Designing a minibinder for a Rhizobium phage tail assembly protein

The target is a phage tail assembly protein from Rhizobium, or possibly one domain of it.

Target sequence: MDPVKLSKSYTENGITFDSVELREPTYKEIFRSGLGRPNDWQPTQHGPMLVRYPEVVDAYLERICVNPGYEHIGCLNAVDSLKLEEAVVGFFRELPSPKTSQTD

Starting binder, 84 residues: SKIEKAVIRVTLWIYDGRLYASIEIFDLETGESEQTPVEGKTMDDLVEEVLREVLKKVSSKYRKIIEEELRELGNGEAFILEVN

The two are predicted to dock like this:
Amino acid sequence: MDPVKLSKSYTENGITFDSVELREPTYKEIFRSGLGRPNDWQPTQHGPMLVRYPEVVDAYLERICVNPGYEHIGCLNAVDSLKLEEAVVGFFRELPSPKTSQTD
Amino acid sequence: SKIEKAVIRVTLWIYDGRLYASIEIFDLETGESEQTPVEGKTMDDLVEEVLREVLKKVSSKYRKIIEEELRELGNGEAFILEVN
């Protein structure tokens, strides 16, 4: 996984960084810990719309930040925080589901 | 009145033969965001709709950057842009 490149360099807790390396979430984290998906496609009158769940995103970040660790990312500005959110959601990337037709 | 400090996230997707975008403008003063969906039959139409909605709230100096970012997105992807 390529590190998430940030818009600037940060120094926090003695560490200077301009990227955040994330690992993929595991089966245990998704199902056993019960975090689930950090995103969902919700139907709207304008088609499906992506909804992101920031609390779930943060729970994943606490577990999957490799370099630097989660304790260093609290200082990120808004744009870089949203970049991390996109990276987390990206591990669960899927396109909007077509309408499921089942004849039962 | 234009928002002076914001973060914009635009997500692109294709569904049922149409192009869609979701426009989120995160107001840095309040920490709140609003999500506005738009659609287009072509990428050119979608770009026009995205720009129309964003430029209601944000300086026109970001027009070119927004168009370039949107045209580079794949299906299901988003770009994030800081406004200041």

The target's site has two sides. One is built from strand residues W41, P48, M49, L50 and R52, with H46 and G47 in a loop. The other is helical and presents A78, V79, L82, K83, E85 and E86. The target's R93 lies in a further loop.

All structures and binding changes here come from computer prediction, with no laboratory measurement. Each variant puts one mutation into the binder and is compared with the incumbent, the best design so far.

1. Y20W makes the modelled interaction stronger. On the binder's second strand, tyrosine only grazes the target's H46, whereas tryptophan rests against the target's G47 and P48. Glycine and proline offer a surface that a broad, flat ring can cover, which probably helps. The binder's T11 and Q35 also reach the target's L50, and its E24 settles against the target's R52, though some contacts elsewhere fade. This variant becomes the incumbent.

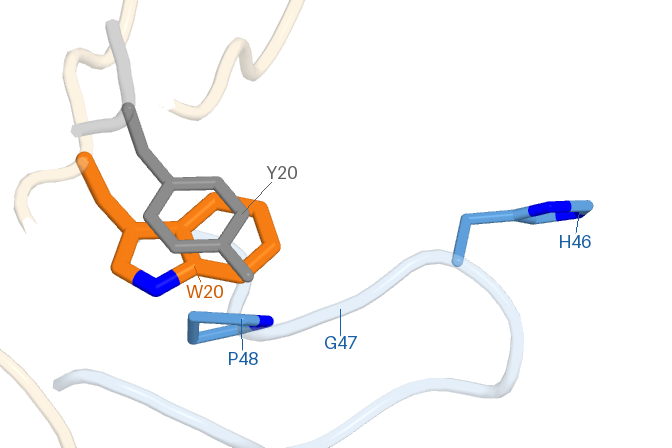
Y20W beside target residues H46, G47 and P48, with the old side chain in gray, the new one in orange and the target's residues in blue. Here and below, any dashes link polar atoms that lie close in one sampled model; the discussion ignores those that don't recur across predictions.

2. With G76A, the modelled interaction weakens. The glycine, on the binder's fourth strand, makes a backbone hydrogen bond to the target's R93, while alanine has no lasting contact. A new salt bridge from the binder's E77 to R93 apparently fails to compensate. The bond may need a backbone shape that glycine adopts more easily, and G76 stays.

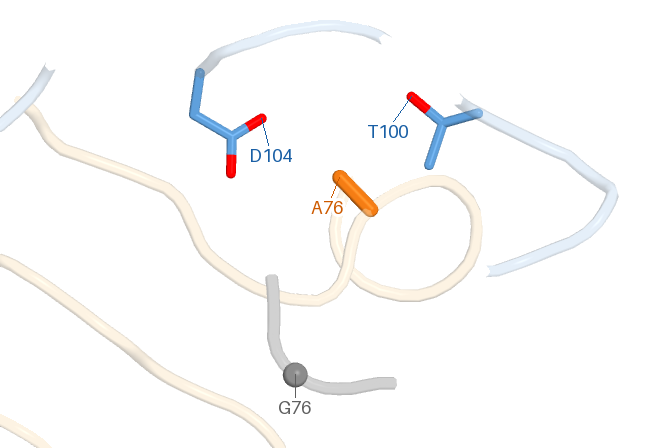
G76A with target residues T100 and D104, the old binder overlaid on the new pose.

3. R9Y leaves the modelled interaction much weaker. Arginine on the binder's first strand forms salt bridges with the target's E85 and E86 and lies against the target's R52, despite their like charges. Tyrosine touches the target's L82 and hydrogen-bonds to R52 and E86, but a neutral ring cannot replace the charge pairing. The binder's T11 also loses its hydrogen bond to R52. Arginine is retained.

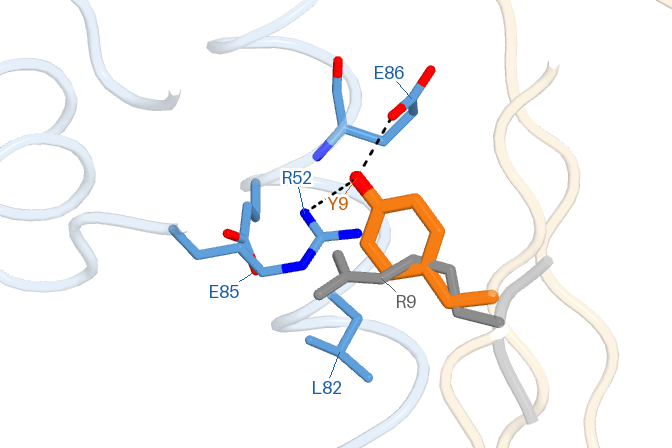
R9Y among target residues R52, L82, E85 and E86.

4. W13L weakens the modelled interaction. Tryptophan on the binder's first strand leans on the target's W41. Leucine keeps that contact and adds the target's P48, while the binder's T11 and S22 also meet W41. These gains do not explain the decline, and the mutation is dropped.

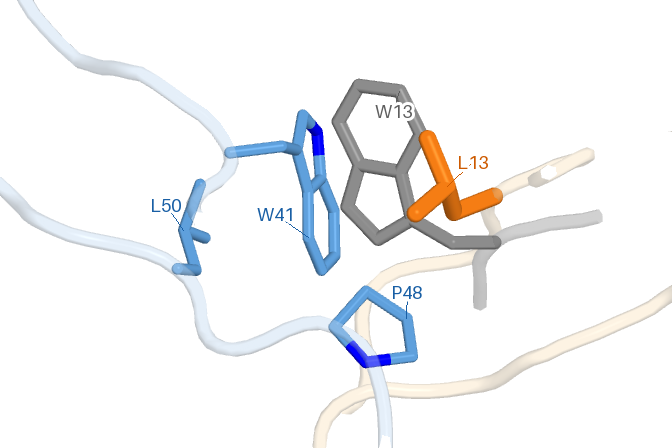
W13L near target residues W41, P48 and L50.

5. After L28K, the modelled interaction is about the same. This binder loop leucine only brushes the target's A78, and lysine finds no regular partner. There seems to be little to lose at this edge of the interface, and the incumbent stands.

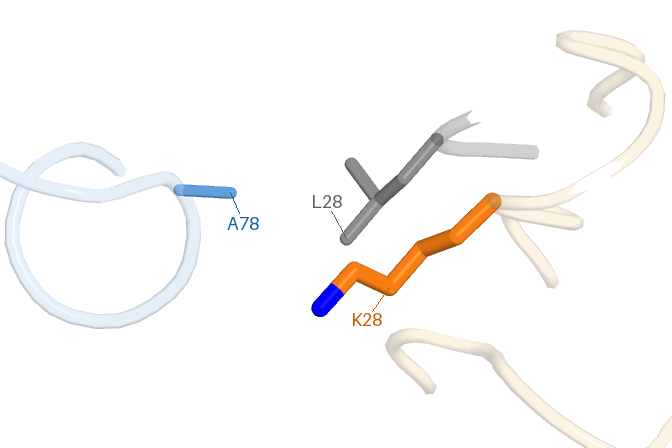
L28K and the target's A78.

6. R9E makes the modelled interaction far weaker. Reversing the charge gives binder position 9 a salt bridge with the target's R52, but it also puts an acid beside the target's E85 and E86, arginine's former partners. Repulsion there probably outweighs the new pairing, and the binder's T11 again loses its bond to R52. R9 stays.

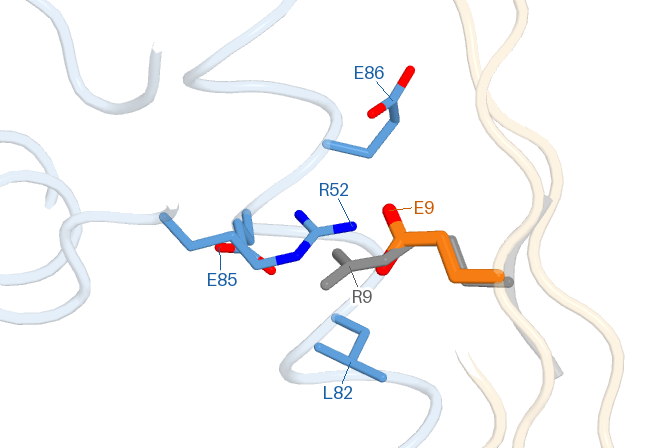
R9E with target residues R52, L82, E85 and E86.

7. L28F leaves the modelled interaction essentially unchanged. Phenylalanine in this binder loop makes fuller contact with the target's A78 than leucine does, but alanine offers little surface to bury. With lysine also neutral in effect, the position appears to matter little. Leucine remains.

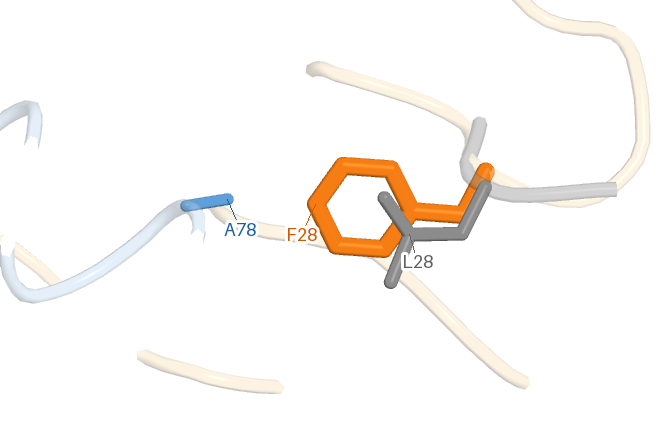
L28F next to the target's A78.

8. With W13M, the modelled interaction gets stronger. Methionine sits against the target's W41, just as the binder's tryptophan does, so the contacts alone do not account for the gain. A flexible, unbranched chain may fit that ring better than either bulky tryptophan or branched leucine. The new incumbent carries Y20W + W13M.

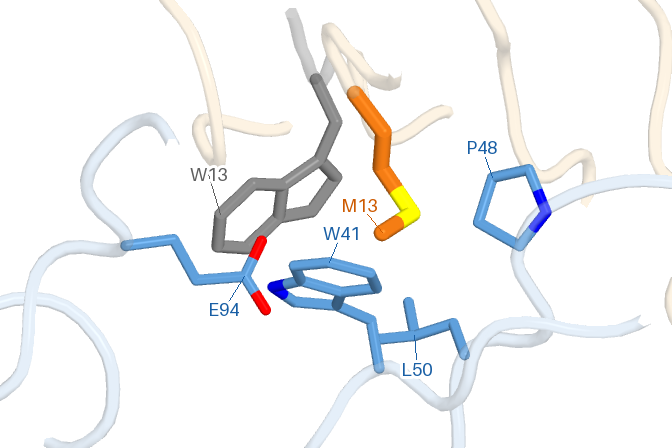
W13M with target residues W41, P48, L50 and E94.

9. E69K makes no real difference to the modelled interaction. The position is on the binder's second helix, where neither glutamate nor lysine holds a contact with the target, so the charge is probably too remote to matter. The binder's T11 picks up the target's W41 without evident benefit, and E69 is kept.

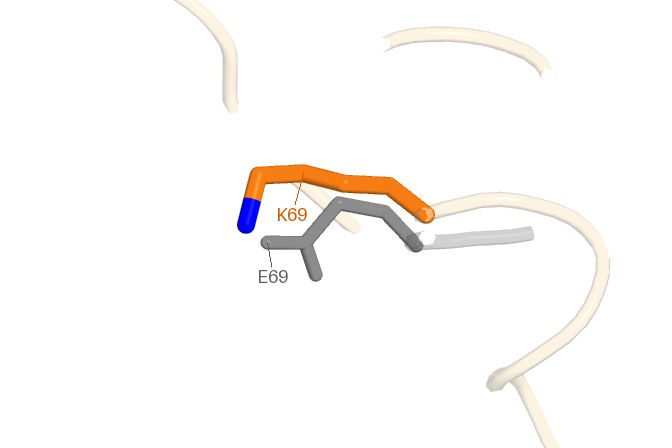
E69K, with no target residue close enough to draw.

10. The modelled interaction becomes much weaker with E24A. Glutamate on the binder's second strand lies along the target's R52 and forms a salt bridge with it. Alanine is too short and has no charge, so both contacts vanish. The glutamate may also make R52 easier to accommodate beside the binder's R9. It stays in place.

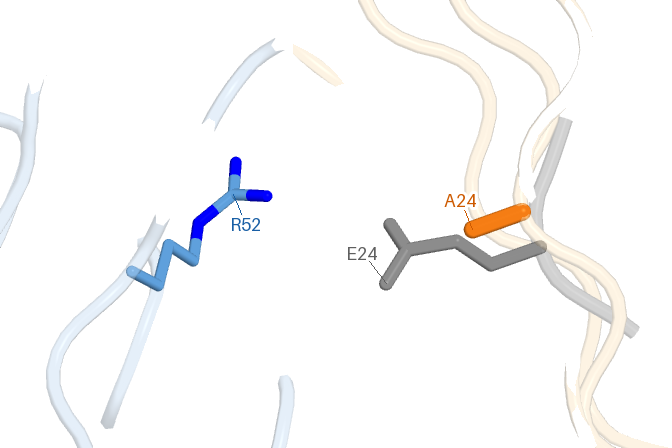
E24A and the target's R52.

11. V7S sharply weakens the modelled interaction. Valine on the binder's first strand nestles against the target's V79, while serine only skims the target's A78 and L82. A small polar side chain is probably a poor cover for this greasy stretch of helix. Valine is retained.

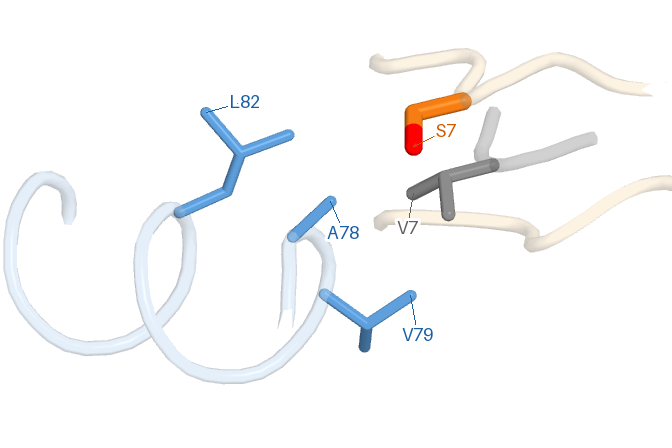
V7S facing target residues A78, V79 and L82.

12. With I80W, the modelled interaction is far weaker. Isoleucine on the binder's fourth strand fits against the target's L82 and K83. Tryptophan keeps K83 but trades L82 for the target's V79 and E86, and the binder's R9 no longer lies snugly against E86. The large ring may crowd a spot suited to a compact side chain, and the incumbent keeps I80.

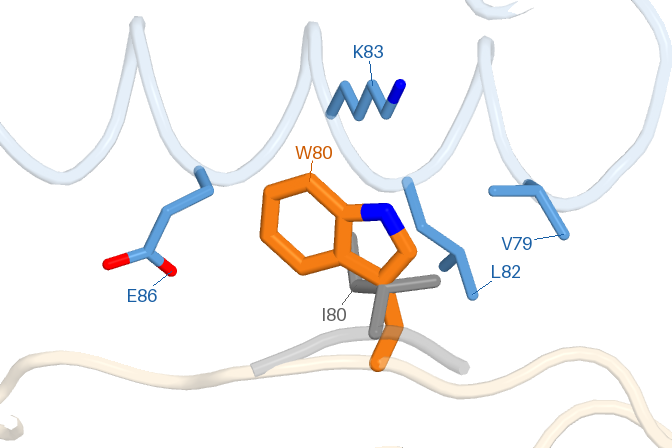
I80W against target residues V79, L82, K83 and E86.

13. N75R gives a weaker modelled interaction. In this binder loop, neither the incumbent's asparagine nor the new arginine touches the target consistently. The only contact change is a gain between the binder's S22 and the target's W41, which leaves the result unexplained. The mutation is set aside.

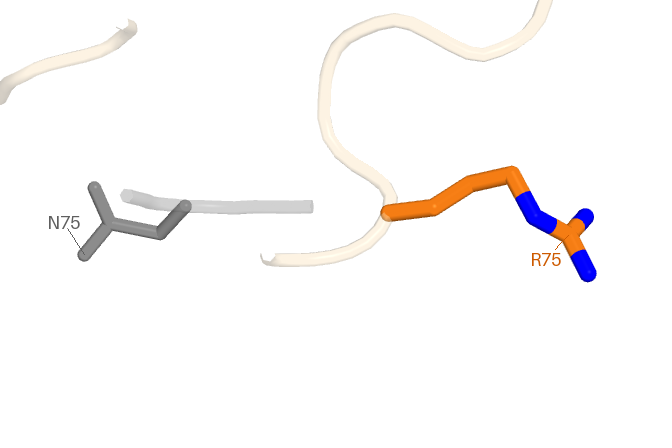
N75R with the old binder overlaid on the new pose and no target residue near enough to draw.

14. R9K weakens the modelled interaction greatly. Lysine preserves the salt bridges to the target's E85 and E86 but loses arginine's close fit against the target's R52 and E86. The binder shifts its pose, and its T11 loses the hydrogen bond to R52. Taken with tyrosine and glutamate, this suggests that the position needs both positive charge and arginine's long, flat-tipped shape. R9 remains.

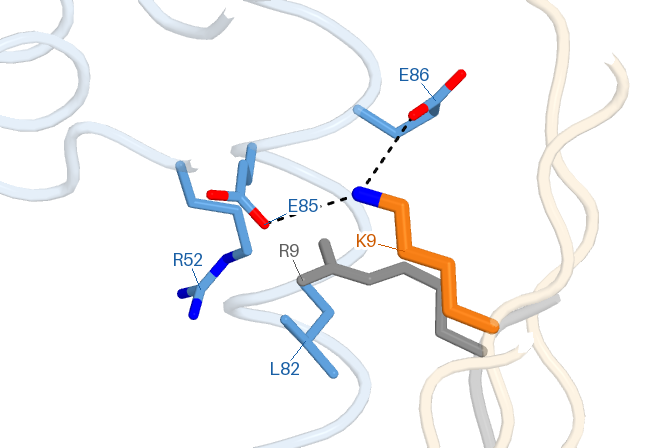
R9K beside target residues R52, L82, E85 and E86.

15. E24Q makes the modelled interaction much weaker. Glutamine is nearly the size of the binder's glutamate, yet it holds no contact with the target's R52. The binder's R9 and T11 also lose their close hold on that arginine. Since alanine and glutamine both fare badly, the negative charge is probably what counts, and E24 is kept.

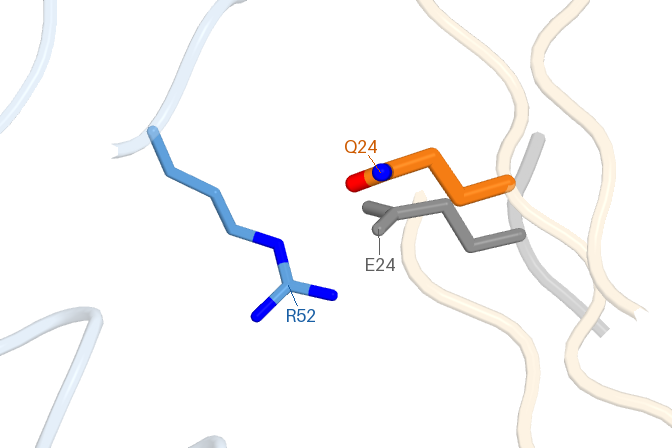
E24Q near the target's R52.

16. P37H strengthens the modelled interaction. In the incumbent, this proline on the binder's third strand has no persistent target contact. Histidine rests on the target's M49 and hydrogen-bonds to the backbone of the target's L50, while the binder's T11 gains the target's W41. A ring that can both cover a surface and form a hydrogen bond plausibly suits this exposed strand. The mutation is carried forward.

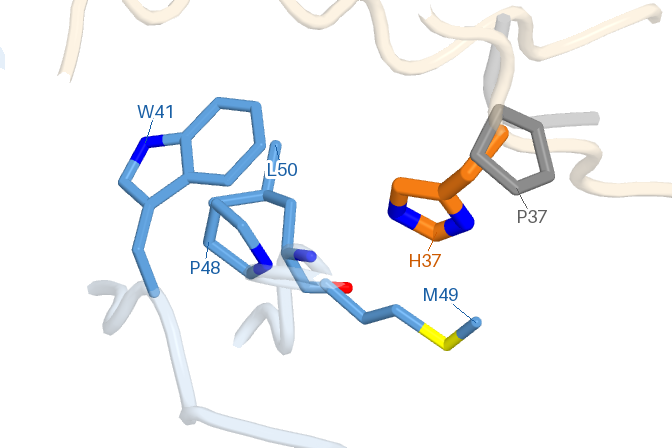
P37H with target residues W41, P48, M49 and L50.

The best design overall is Y20W + W13M + P37H. Its modelled interaction is far stronger than the starting binder's, and its interface is predicted with confidence.

Final sequence: SKIEKAVIRVTLMIYDGRLWASIEIFDLETGESEQTHVEGKTMDDLVEEVLREVLKKVSSKYRKIIEEELRELGNGEAFILEVN

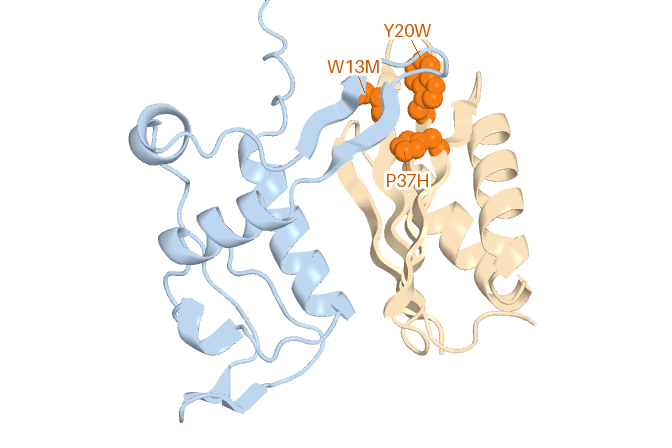
The whole final complex, with the target in pale blue, the binder in pale orange and the side chains that differ from the start as orange spheres.

The predictions favor a binder that keeps a precise charged core. Its R9 pairs with the target's E85 and E86, its E24 pairs with the target's R52, and its T11 hydrogen-bonds to that same arginine. Even the conservative swaps R9K and E24Q are best avoided.

Against the target's helix, the predictions favor compact hydrophobic side chains: binder V7 on V79, and binder I80 on L82 and K83. A small polar residue at 7 or a bulky ring at 80 carries a large predicted cost.

On the strand side, they favor tryptophan at binder position 20 over the target's G47 and P48, methionine rather than leucine or tryptophan at 13 against the target's W41, and histidine at 37 by the target's M49 and L50. Binder G76, bonded to the target's R93, and its neighbour N75 are better left alone, while the mutations tried at binder positions 28 and 69 make little predicted difference.